Building an antibody Fv against ribosomal protein uS15

The target is small ribosomal subunit protein uS15 from Herminiimonas arsenicoxydans.

Target sequence: MSLEKTSKAAIVADNARGANDTGSPEVQVALLTARINDLNGHFKAHSKDHHSRRGLIMMVNRRKSLLSYLKNKDATRYRDLIAKLGLRK

Starting heavy-chain and light-chain variable domains: VH: QVQLVQSGGGLVKPGGSLRLSCAASGFSIEFDGMSWIRQAPGKGLEWVSDIDDDGSDIEYADFVKGRLTISRDNVKNSMYLHMNSLRVEDTAVYYCARSGGNFKVWGQGTLVTVSA VL: EIVMTQSPGTLSLSPGETATLSCRASQMISSYGVAWYQQRRGQAPRLLIYGASYRHTDTPDRFRGSGSGTDFILTISRLEPEDFAVYYCQYTTIDTPTFGQGTKLEIK

Predicted complex (target, then binder):
């Protein structure tokens, strides 16, 4: 069963700005947030995996970049997204 | 398992100081904001302070007005609240929490009693 | 600046009944910034609902959040003994977090 596929589709649907939106900042940030939260929990269970840690850091930095882009381009969309995903700060 | 374990409370006289500690296990705090929330005996919840993931963005509730200092040590996976010039009205259980706008994980609470 | 007002202050019900808890914002707010917490006697609060209507991990499906604008509702169906606790609503987005004053759900 593709639980990850099911979860990804739900995240895309919840955050799409319109039909067929799979690439907007909102969708990308939401997908990153779900994966970051998942890996942060798994990171403690696998504390010596330096590849997983580097991957997690890279995803956090990518999310920060997308949020910065969105904040500069559309402050209202940015505020709604950080409230929705619990990303204040 | 994900948890926050608190320490450092106690009884102190007005004007005194305390340092509260909050240690995380089961996740790394380096990727999350952290917060302090307090609850006076028999009263509701009151947000006190928060600090972002790298410590560069800190906010305080107006009622603490320069008396409390939040800090974090991501290497030790811990957060602190340094409390100075304490008043009787600061008497409360203080909770640390993993934050981000809502509070996903809470510590067990630490009682601070300020009494003459 | 934004005040969250909960009602009733105390709600007395029996197990098996349905509880309806209200939270009203002093102005129009984003539903995404609304959360609900349960605090059992002697325990820390725990997150139940975020974004007004999304259940947090391990929140039983008998807990349902709804509402928008200024009026938000937590509905607890088929009350269990462990559900008798204090419930807080909370609002935040970019601004600082603000809690309601709480509703105590007690056994009749």
């Amino acid at each position: 069963m593709s639980l990850e596929k099911t979860s990804k589709a739900a995240i895309v649907a919840d955050n799409a700005r319109g039909a067929n939106d799979t690439g907007s900042p909102e969708v990308q940030v939401a997908l990153l947030t779900a994966r970051i939260n998942d890996l942060n929990g798994h990171f403690k269970a696998h504390s010596k995996d330096h590849h997983s840690r580097r991957g997690l850091i890279m995803m956090v930095n990518r999310r920060k970049s997308l949020l910065s882009y969105l904040k500069n381009k559309d402050a209202t969309r940015y505020r709604d997204l950080i409230a929705k995903l619990g990303l204040r700060k | 398992q994900v948890q926050l374990v608190q320490s450092g409370g106690g009884l102190v006289k007005p004007g005194g100081s305390l340092r509260l500690s909050c240690a995380a296990s089961g996740f790394s705090i380096e990727f999350d904001g952290m917060s302090w929330i307090r609850q006076a005996p028999g009263k509701g919840l009151e947000w006190v302070s928060d600090i972002d993931d790298d410590g560069s963005d800190i906010e305080y509730a107006d009622f603490v007005k320069g008396r409390l200092t939040i800090s974090r040590d991501n290497v030790k996976n811990s957060m602190y609240l340094h409390m100075n010039s304490l008043r009787v009205e600061d008497t409360a259980v203080y909770y640390c929490a993993r934050s981000g706008g809502n509070f996903k994980v809470w510590g067990q609470g630490t009682l601070v009693t300020v009494s003459a | 600046e934004i005040v969250m007002t909960q009602s009733p202050g105390t709600l007395s019900l029996s197990p098996g009944e349905t509880a309806t808890l209200s939270c009203r914002a002093s102005q129009m707010i984003s539903s995404y910034g609304v959360a609900w917490y349960q605090q059992r006697r002697g325990q820390a609060p725990r997150l139940l609902i975020y974004g007004a209507s999304y259940r947090h991990t391990d929140t039983p499906d008998r807990f349902r959040g709804s509402g928008s604008g200024t009026d938000f509702i937590l509905t607890i169906s088929r009350l269990e003994p462990e559900d008798f606790a204090v419930y807080y609503c909370q609002y935040t987005t970019i601004d600082t977090p603000t809690f309601g004053q709480g509703t105590k759900l007690e056994i009749k």

Every structure and every binding outcome below is a computer prediction, inferred from modelled interfaces and never tested at the bench. Residues are numbered sequentially along each chain shown.

1. The first substitution is light-chain Tyr32 to Ala, in CDR-L1. Predicted binding is essentially unchanged, and the starting design stays the incumbent. Tyr32 lies against target Ala83 and Lys84. The much smaller Ala32 rests on target Asp80 instead, and its backbone forms a hydrogen bond with the backbone of Lys84. The new backbone bond may make up for the lost aromatic surface, which would suggest that the ring is not essential here.

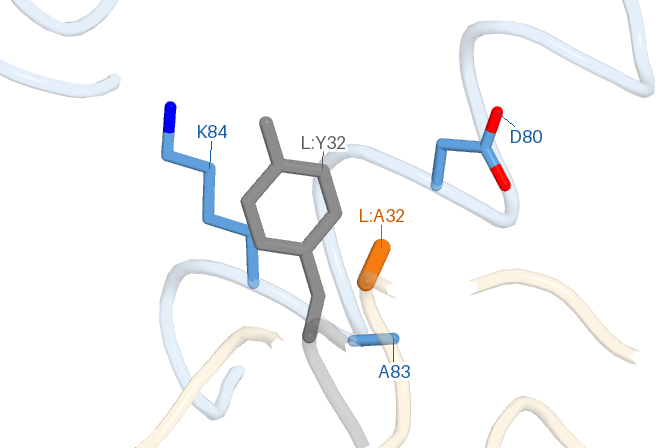
Light-chain Tyr32 to Ala beside target Asp80, Ala83 and Lys84, with the old side chain in gray, the new one in orange and the target's residues in blue. Dashes in these pictures mark polar contacts in a single prediction; the text goes by what most predictions agree on, which may be fewer bonds.

2. Next door in CDR-L1, the substitution is light-chain Gly33 to Trp. It ranks worse, so Gly33 is kept. Glycine has no side chain and makes only marginal contact with target Ala83. Trp33 puts the largest natural side chain in that spot, and the model no longer gives a dependable placement of the antibody on the target. The likely reason is bulk: a large ring system may not fit where the interface had only a glycine.

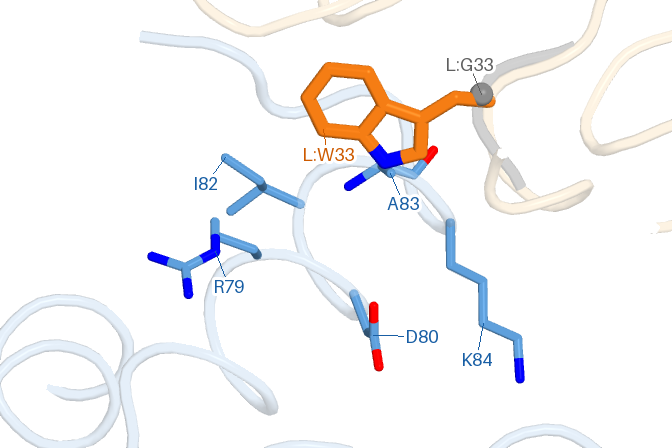
Light-chain Gly33 to Trp, with the variant laid onto the earlier design's pose, near target Arg79, Asp80, Ile82, Ala83 and Lys84.

3. In CDR-L3, light-chain Ile94 is changed to Leu. This ranks better, and Leu94 is carried forward in the new incumbent. Ile94 sits against target Arg79 and Ile82, while its backbone hydrogen-bonds to target Arg88. Leu94 keeps the backbone bond and the contact with Arg79, but now reaches Tyr78. The two side chains have the same atoms in a different arrangement, so the gain probably comes from shape, with leucine fitting this greasy patch a little more favorably.

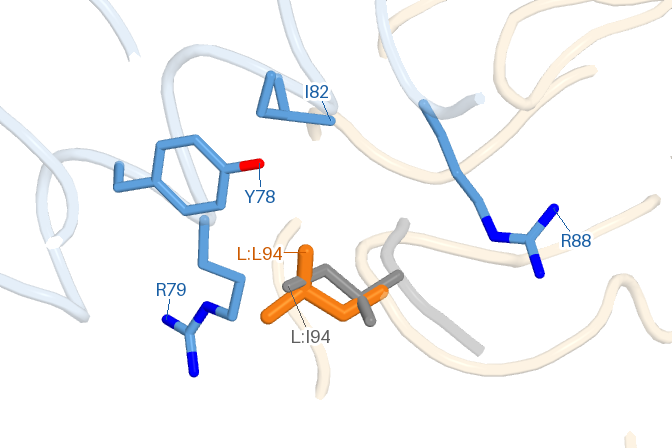
Light-chain Ile94 to Leu beside target Tyr78, Arg79, Ile82 and Arg88.

4. Heavy-chain Asp32 to His, in CDR-H1, is the substitution here. The variant ranks worse than the incumbent, and Asp32 remains. Both the acid and the histidine hydrogen-bond to target Asn40, and the variant even gains a backbone hydrogen bond from light-chain Thr93 to target Arg88. Nothing in these contacts accounts for the decline. The step does show that keeping a hydrogen bond is no guarantee of keeping the rank.

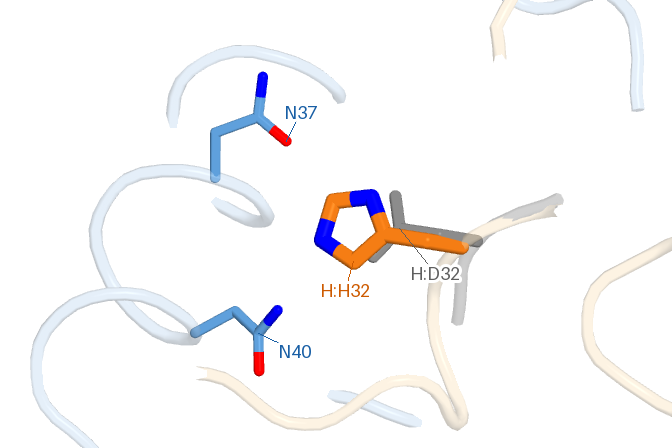
Heavy-chain Asp32 to His beside target Asn37 and Asn40.

5. The substitution is heavy-chain Ser28 to Phe, also in CDR-H1. Predicted binding is reduced, and Ser28 stays. Its backbone hydrogen-bonds to target Asn40, a bond that Phe28 preserves while spreading its ring over target Phe43 and Ala45. Elsewhere, heavy-chain Glu59 loses its salt bridge with target Lys89, and heavy-chain Gly100 loses its backbone bond with Arg88, although heavy-chain Asp57 gains a salt bridge with Arg88. One reading is that the bulky ring buys local contact by disturbing the rest of the interface.

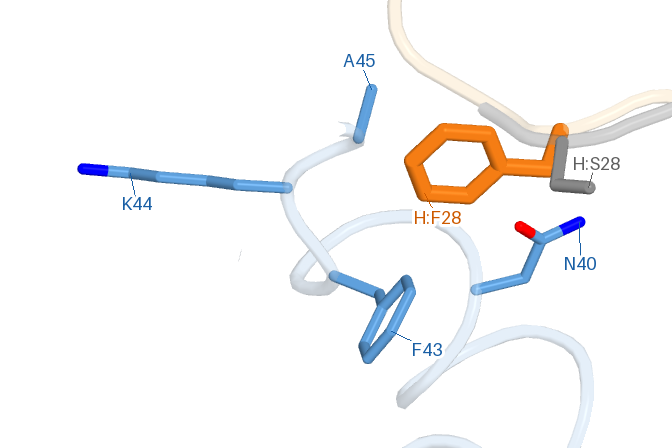
Heavy-chain Ser28 to Phe beside target Asn40, Phe43, Lys44 and Ala45.

6. In CDR-H2, heavy-chain Asp52 becomes Asn. The change ranks better, and Asn52 joins Leu94 in the incumbent. Both side chains lie against target Lys89, so the listed contact does not change. What changes is charge: asparagine is nearly the same size as aspartate but neutral. Heavy-chain Asp50, Asp53, Asp57 and Glu59 already crowd this loop with negative charge, so removing one acid may ease their mutual repulsion while leaving enough to hold the target's basic residues.

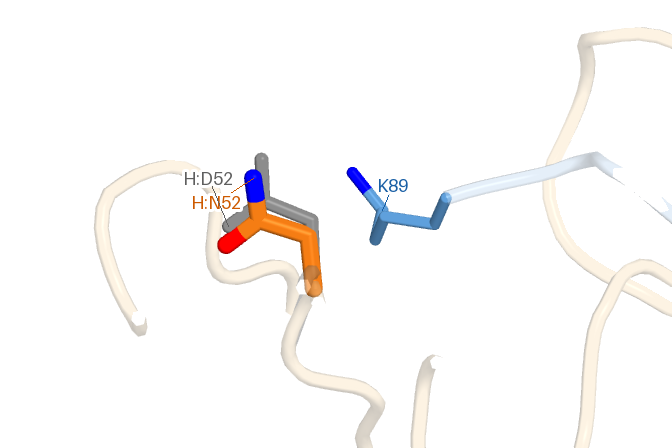
Heavy-chain Asp52 to Asn beside target Lys89.

7. Heavy-chain Ser28 to Phe returns, now on the incumbent carrying Asn52. Once more it ranks worse, and Ser28 is retained. The backbone hydrogen bond to target Asn40 survives, and the ring now lies against Asn40, Phe43 and Arg53. Light-chain Thr92, across the interface, loses its contact with Arg88. As before, added aromatic surface at the edge brings no predicted benefit, perhaps because accommodating it costs contacts elsewhere.

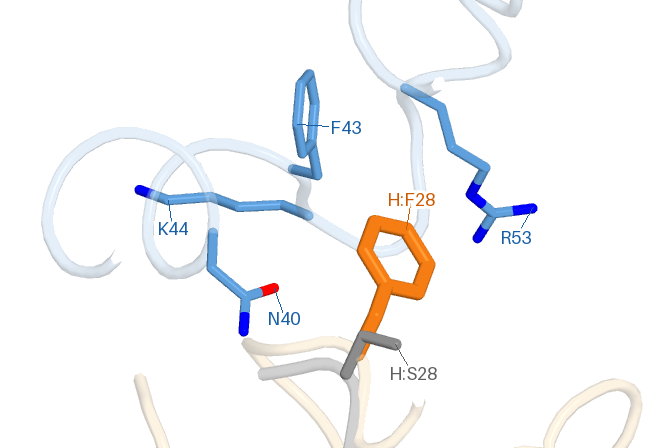
Heavy-chain Ser28 to Phe beside target Asn40, Phe43, Lys44 and Arg53.

8. Light-chain Leu94 to Asn places a polar side chain at the CDR-L3 position altered in step 3. It ranks far worse, and Leu94 stays. In the incumbent, Leu94 touches target Tyr78, Arg79 and Ile82, and its backbone bonds to Arg88. Asn94 keeps the backbone bond and the Arg79 contact but loses Tyr78 and Ile82, while neighboring Thr93 lets go of Arg79 and Ala83. A polar amide is probably a poor partner for this largely hydrophobic patch.

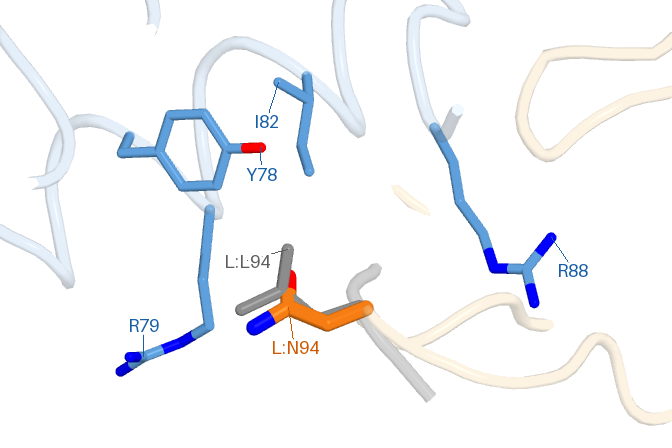
Light-chain Leu94 to Asn beside target Tyr78, Arg79, Ile82 and Arg88.

9. At the same light-chain position, the substitution is Leu94 to Met. Predicted binding is reduced, though not by the wide margin seen with asparagine, and Leu94 holds its place. Met94 reproduces every listed contact of the leucine: target Tyr78, Arg79 and Ile82, plus the backbone bond to Arg88. The visible losses are nearby, where light-chain Ser30 gives up a hydrogen bond to Asp80 and Thr93 its contact with Arg79. Methionine's longer, more flexible chain may settle less well here than compact leucine.

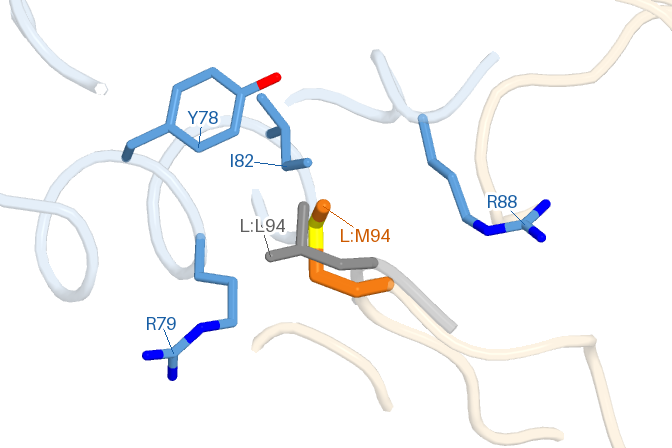
Light-chain Leu94 to Met beside target Tyr78, Arg79, Ile82 and Arg88.

10. The heavy-chain CDR-H3 substitution Gly100 to Thr follows. It ranks far worse, and the glycine is kept. Gly100 pairs backbone to backbone with target Leu87 and Arg88, an arrangement that depends on close approach. With Thr100, the model cannot settle on a trustworthy bound arrangement. Even a modest side chain probably crowds the place where the two backbones meet.

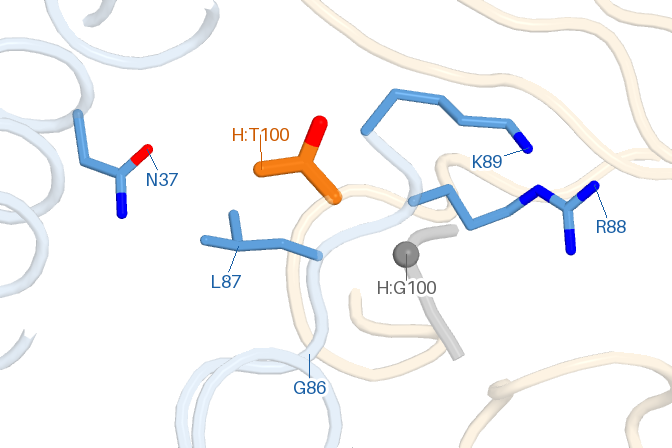
Heavy-chain Gly100 to Thr beside target Asn37, Gly86, Leu87, Arg88 and Lys89.

11. One residue earlier in CDR-H3, heavy-chain Ser99 is replaced by Gly. This ranks better, and the incumbent now carries Leu94, Asn52 and Gly99. Neither version of residue 99 does much itself: Ser99 is only marginally near target Gly86, and Gly99 only marginally near Arg88. The differences lie around it. Heavy-chain Asn102 gains a hydrogen bond to the backbone of Ala83 and contact with Gly86; the backbone of Gly100 gains a bond to Arg88 but loses its pairing with Leu87. Dropping a side chain may let the loop settle more favorably.

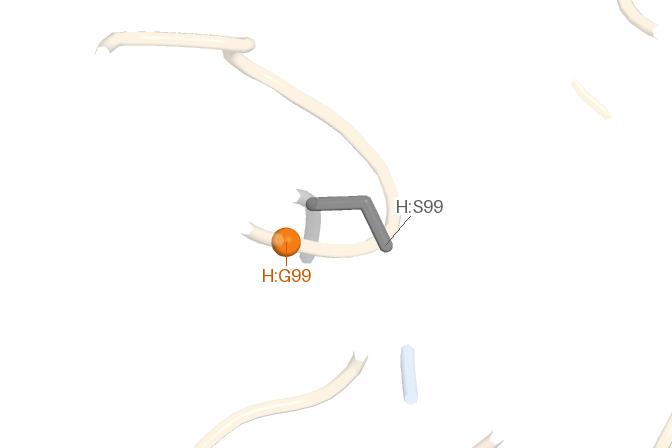
Heavy-chain Ser99 to Gly, with no target residue close enough to be drawn.

12. Light-chain Pro97 to Ile is the next substitution, in CDR-L3. Predicted binding is about the same, so the incumbent stands. Pro97 hardly meets target Arg88, whereas Ile97 rests against it, and light-chain Tyr32 gains a backbone bond with Lys84. Against that, heavy-chain Gly100 loses both of its hydrogen bonds to Arg88. Gains on the light chain and losses on the heavy chain plausibly cancel.

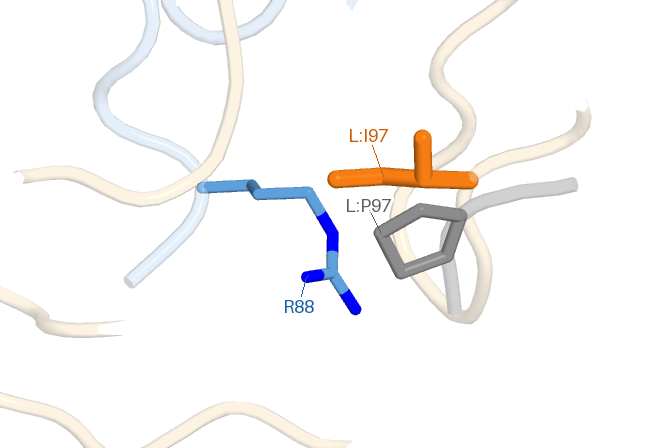
Light-chain Pro97 to Ile beside target Arg88.

13. Heavy-chain Gly100 is tested again, this time as Tyr. The variant ranks worse, and Gly100 remains. The glycine's backbone holds Arg88 through two hydrogen bonds. Tyr100 lays its ring against Leu87 and Arg88, but both bonds disappear, and heavy-chain Asp50 loses its salt bridge with Lys89. Side-chain contact seems a poor trade for backbone pairing here, which agrees with the result for threonine.

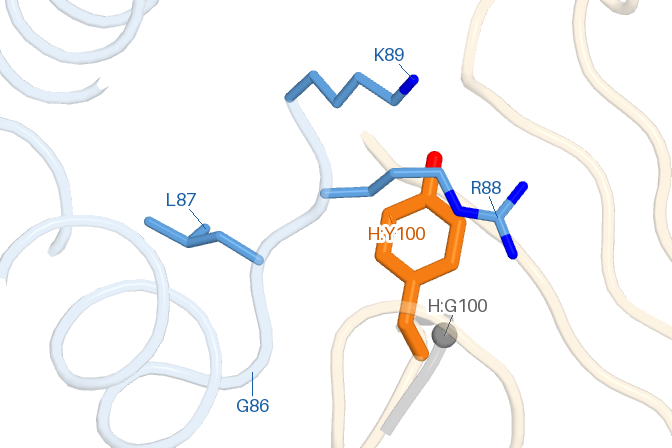
Heavy-chain Gly100 to Tyr beside target Gly86, Leu87, Arg88 and Lys89.

14. Heavy-chain Ser28 to Phe is revisited on the incumbent with Gly99. It ranks worse, and serine persists. Phe28 keeps the backbone bond to Asn40 and adds contact with target Phe43 and Lys44. Meanwhile, heavy-chain Asp50 and Asn52 shift from Lys89 toward Arg88, and the Asp50 salt bridge with Lys89 is lost. In three different incumbents, the added ring has not paid for itself; its bulk remains the likeliest cause.

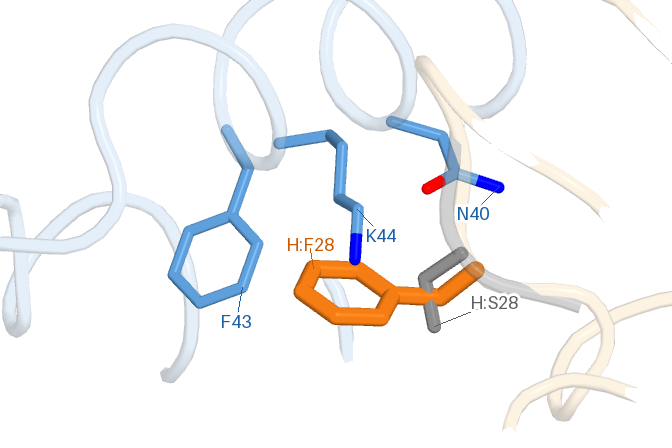
Heavy-chain Ser28 to Phe beside target Asn40, Phe43 and Lys44.

15. The substitution is heavy-chain Asp54 to Glu, in CDR-H2. Predicted binding is unchanged to within the ranking's resolution, and Asp54 stays. Asp54 has no steady partner on the target; Glu54, one carbon longer with the same charge, forms a salt bridge with target Lys64. However, both Gly100 hydrogen bonds to Arg88 are lost. The new charge pair may simply offset that loss, particularly as heavy-chain Asp53 already engages Lys64 in the incumbent.

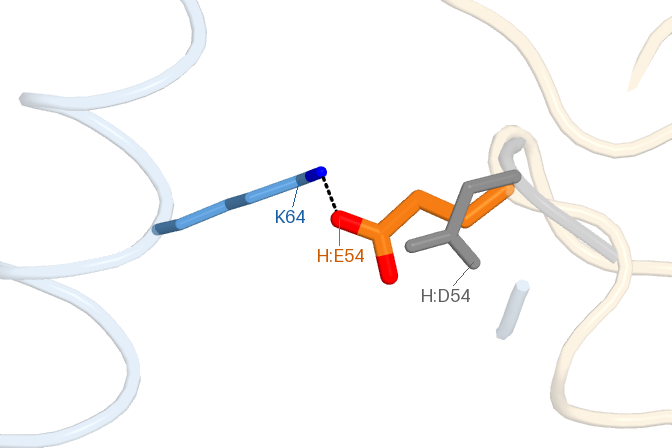
Heavy-chain Asp54 to Glu beside target Lys64.

16. At light-chain position 32, Tyr is changed to Arg. This ranks far worse, and Tyr32 is kept. Arg32 touches the same target residues as the tyrosine, Asp80 and Lys84, and adds a backbone bond with Lys84. Yet it also brings a positive charge close to that lysine, and heavy-chain Asp50 loses its salt bridge with Lys89. Repulsion between like charges is the probable problem, since removing the ring in step 1 did no comparable harm.

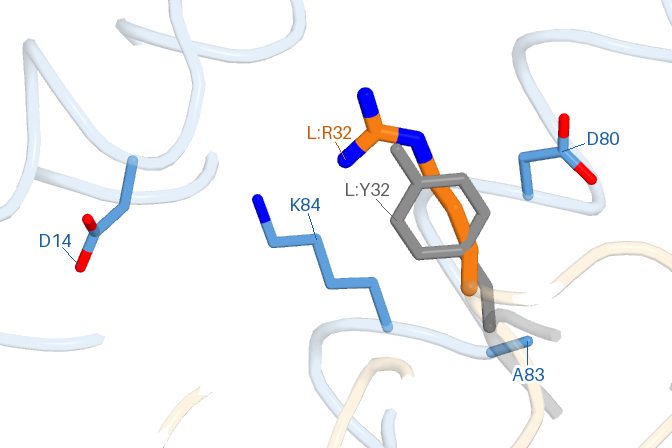
Light-chain Tyr32 to Arg beside target Asp14, Asp80, Ala83 and Lys84.

17. Heavy-chain Asp32 to His comes back on the present incumbent. Predicted binding is unchanged this time, and Asp32 is left in place. Asp32 now makes only slight contact with Asn40; His32 restores a hydrogen bond there, while heavy-chain Gly100 loses its backbone pairing with Arg88. One gain and one loss may balance. With a worse result in step 4, histidine has yet to show an advantage.

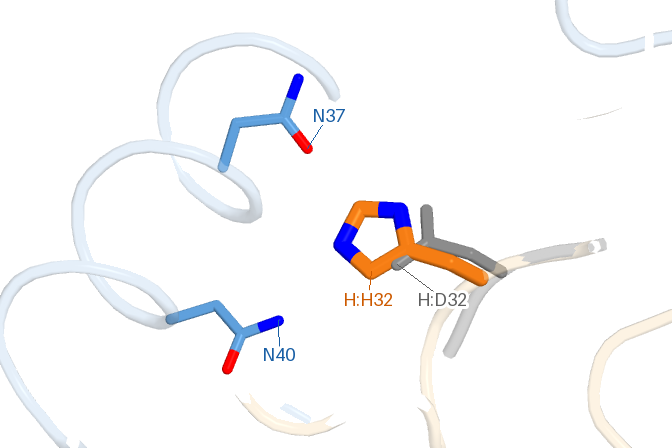
Heavy-chain Asp32 to His beside target Asn37 and Asn40.

18. Light-chain Tyr32 to Ala is also repeated on the present incumbent. It ranks about the same, and Tyr32 stays. Ala32 keeps contact with Asp80 and gains a backbone bond with Lys84, while light-chain Tyr50 and Tyr54 move onto Lys84. The Gly100 backbone pairing with Arg88 is lost. Neighboring tyrosines may cover for the missing ring.

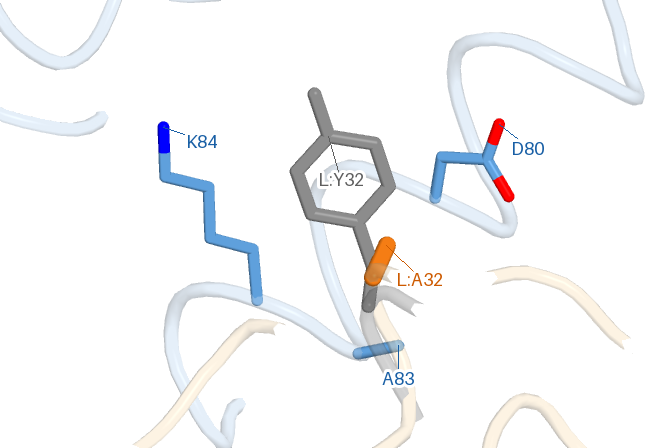
Light-chain Tyr32 to Ala beside target Asp80, Ala83 and Lys84.

The overall best design is therefore the incumbent from step 11, with light-chain Ile94 to Leu, heavy-chain Asp52 to Asn and heavy-chain Ser99 to Gly. It ranks far better than the starting design.

Final heavy-chain and light-chain variable domains: VH: QVQLVQSGGGLVKPGGSLRLSCAASGFSIEFDGMSWIRQAPGKGLEWVSDINDDGSDIEYADFVKGRLTISRDNVKNSMYLHMNSLRVEDTAVYYCARGGGNFKVWGQGTLVTVSA VL: EIVMTQSPGTLSLSPGETATLSCRASQMISSYGVAWYQQRRGQAPRLLIYGASYRHTDTPDRFRGSGSGTDFILTISRLEPEDFAVYYCQYTTLDTPTFGQGTKLEIK

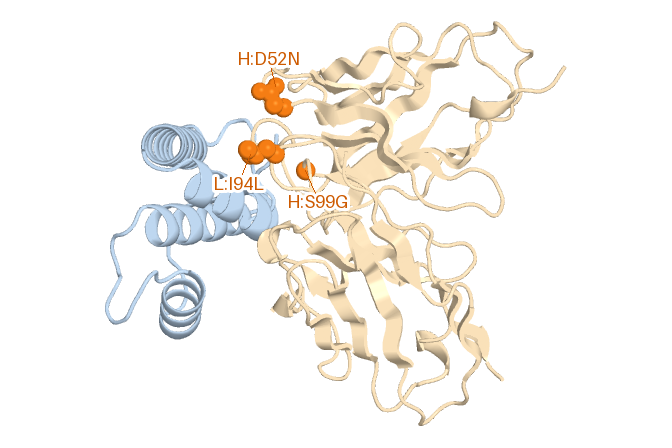
The whole final complex, with the target in pale blue, the binder in pale orange and the side chains that differ from the start shown as orange spheres.

What this target wants from a binder

The predictions favor a binder that answers the target's basic residues with well-spaced acids. Heavy-chain Asp50, Asp57 and Glu59 engage Arg88 and Lys89, Asp53 engages Lys64, and Glu30 engages Arg53. These acids were never substituted, so their importance is inferred from contacts alone. More negative charge is not automatically better: neutral Asn52 outranks Asp52, and Glu54 gains a salt bridge without a better rank.

Light-chain position 94 favors a compact hydrophobic side chain against Tyr78, Arg79 and Ile82, with leucine ahead of isoleucine and methionine, and asparagine far behind. Heavy-chain Phe31 covers Leu56, Ile57 and Val60, though it too went untested.

In CDR-H3, heavy-chain position 100 favors glycine, whose backbone can pair with Arg88; threonine and tyrosine both fare worse. Glycine at position 99 also helps, for reasons the contacts only suggest.

Light-chain position 32 tolerates tyrosine or alanine but not arginine, so positive charge is best kept away from Lys84. Large aromatics are best avoided at heavy-chain position 28 and light-chain position 33. Histidine at heavy-chain position 32 and isoleucine at light-chain position 97 offer no predicted gain. Across these steps, a new contact counts for little if it comes at the expense of the contacts around Arg88 and Lys89.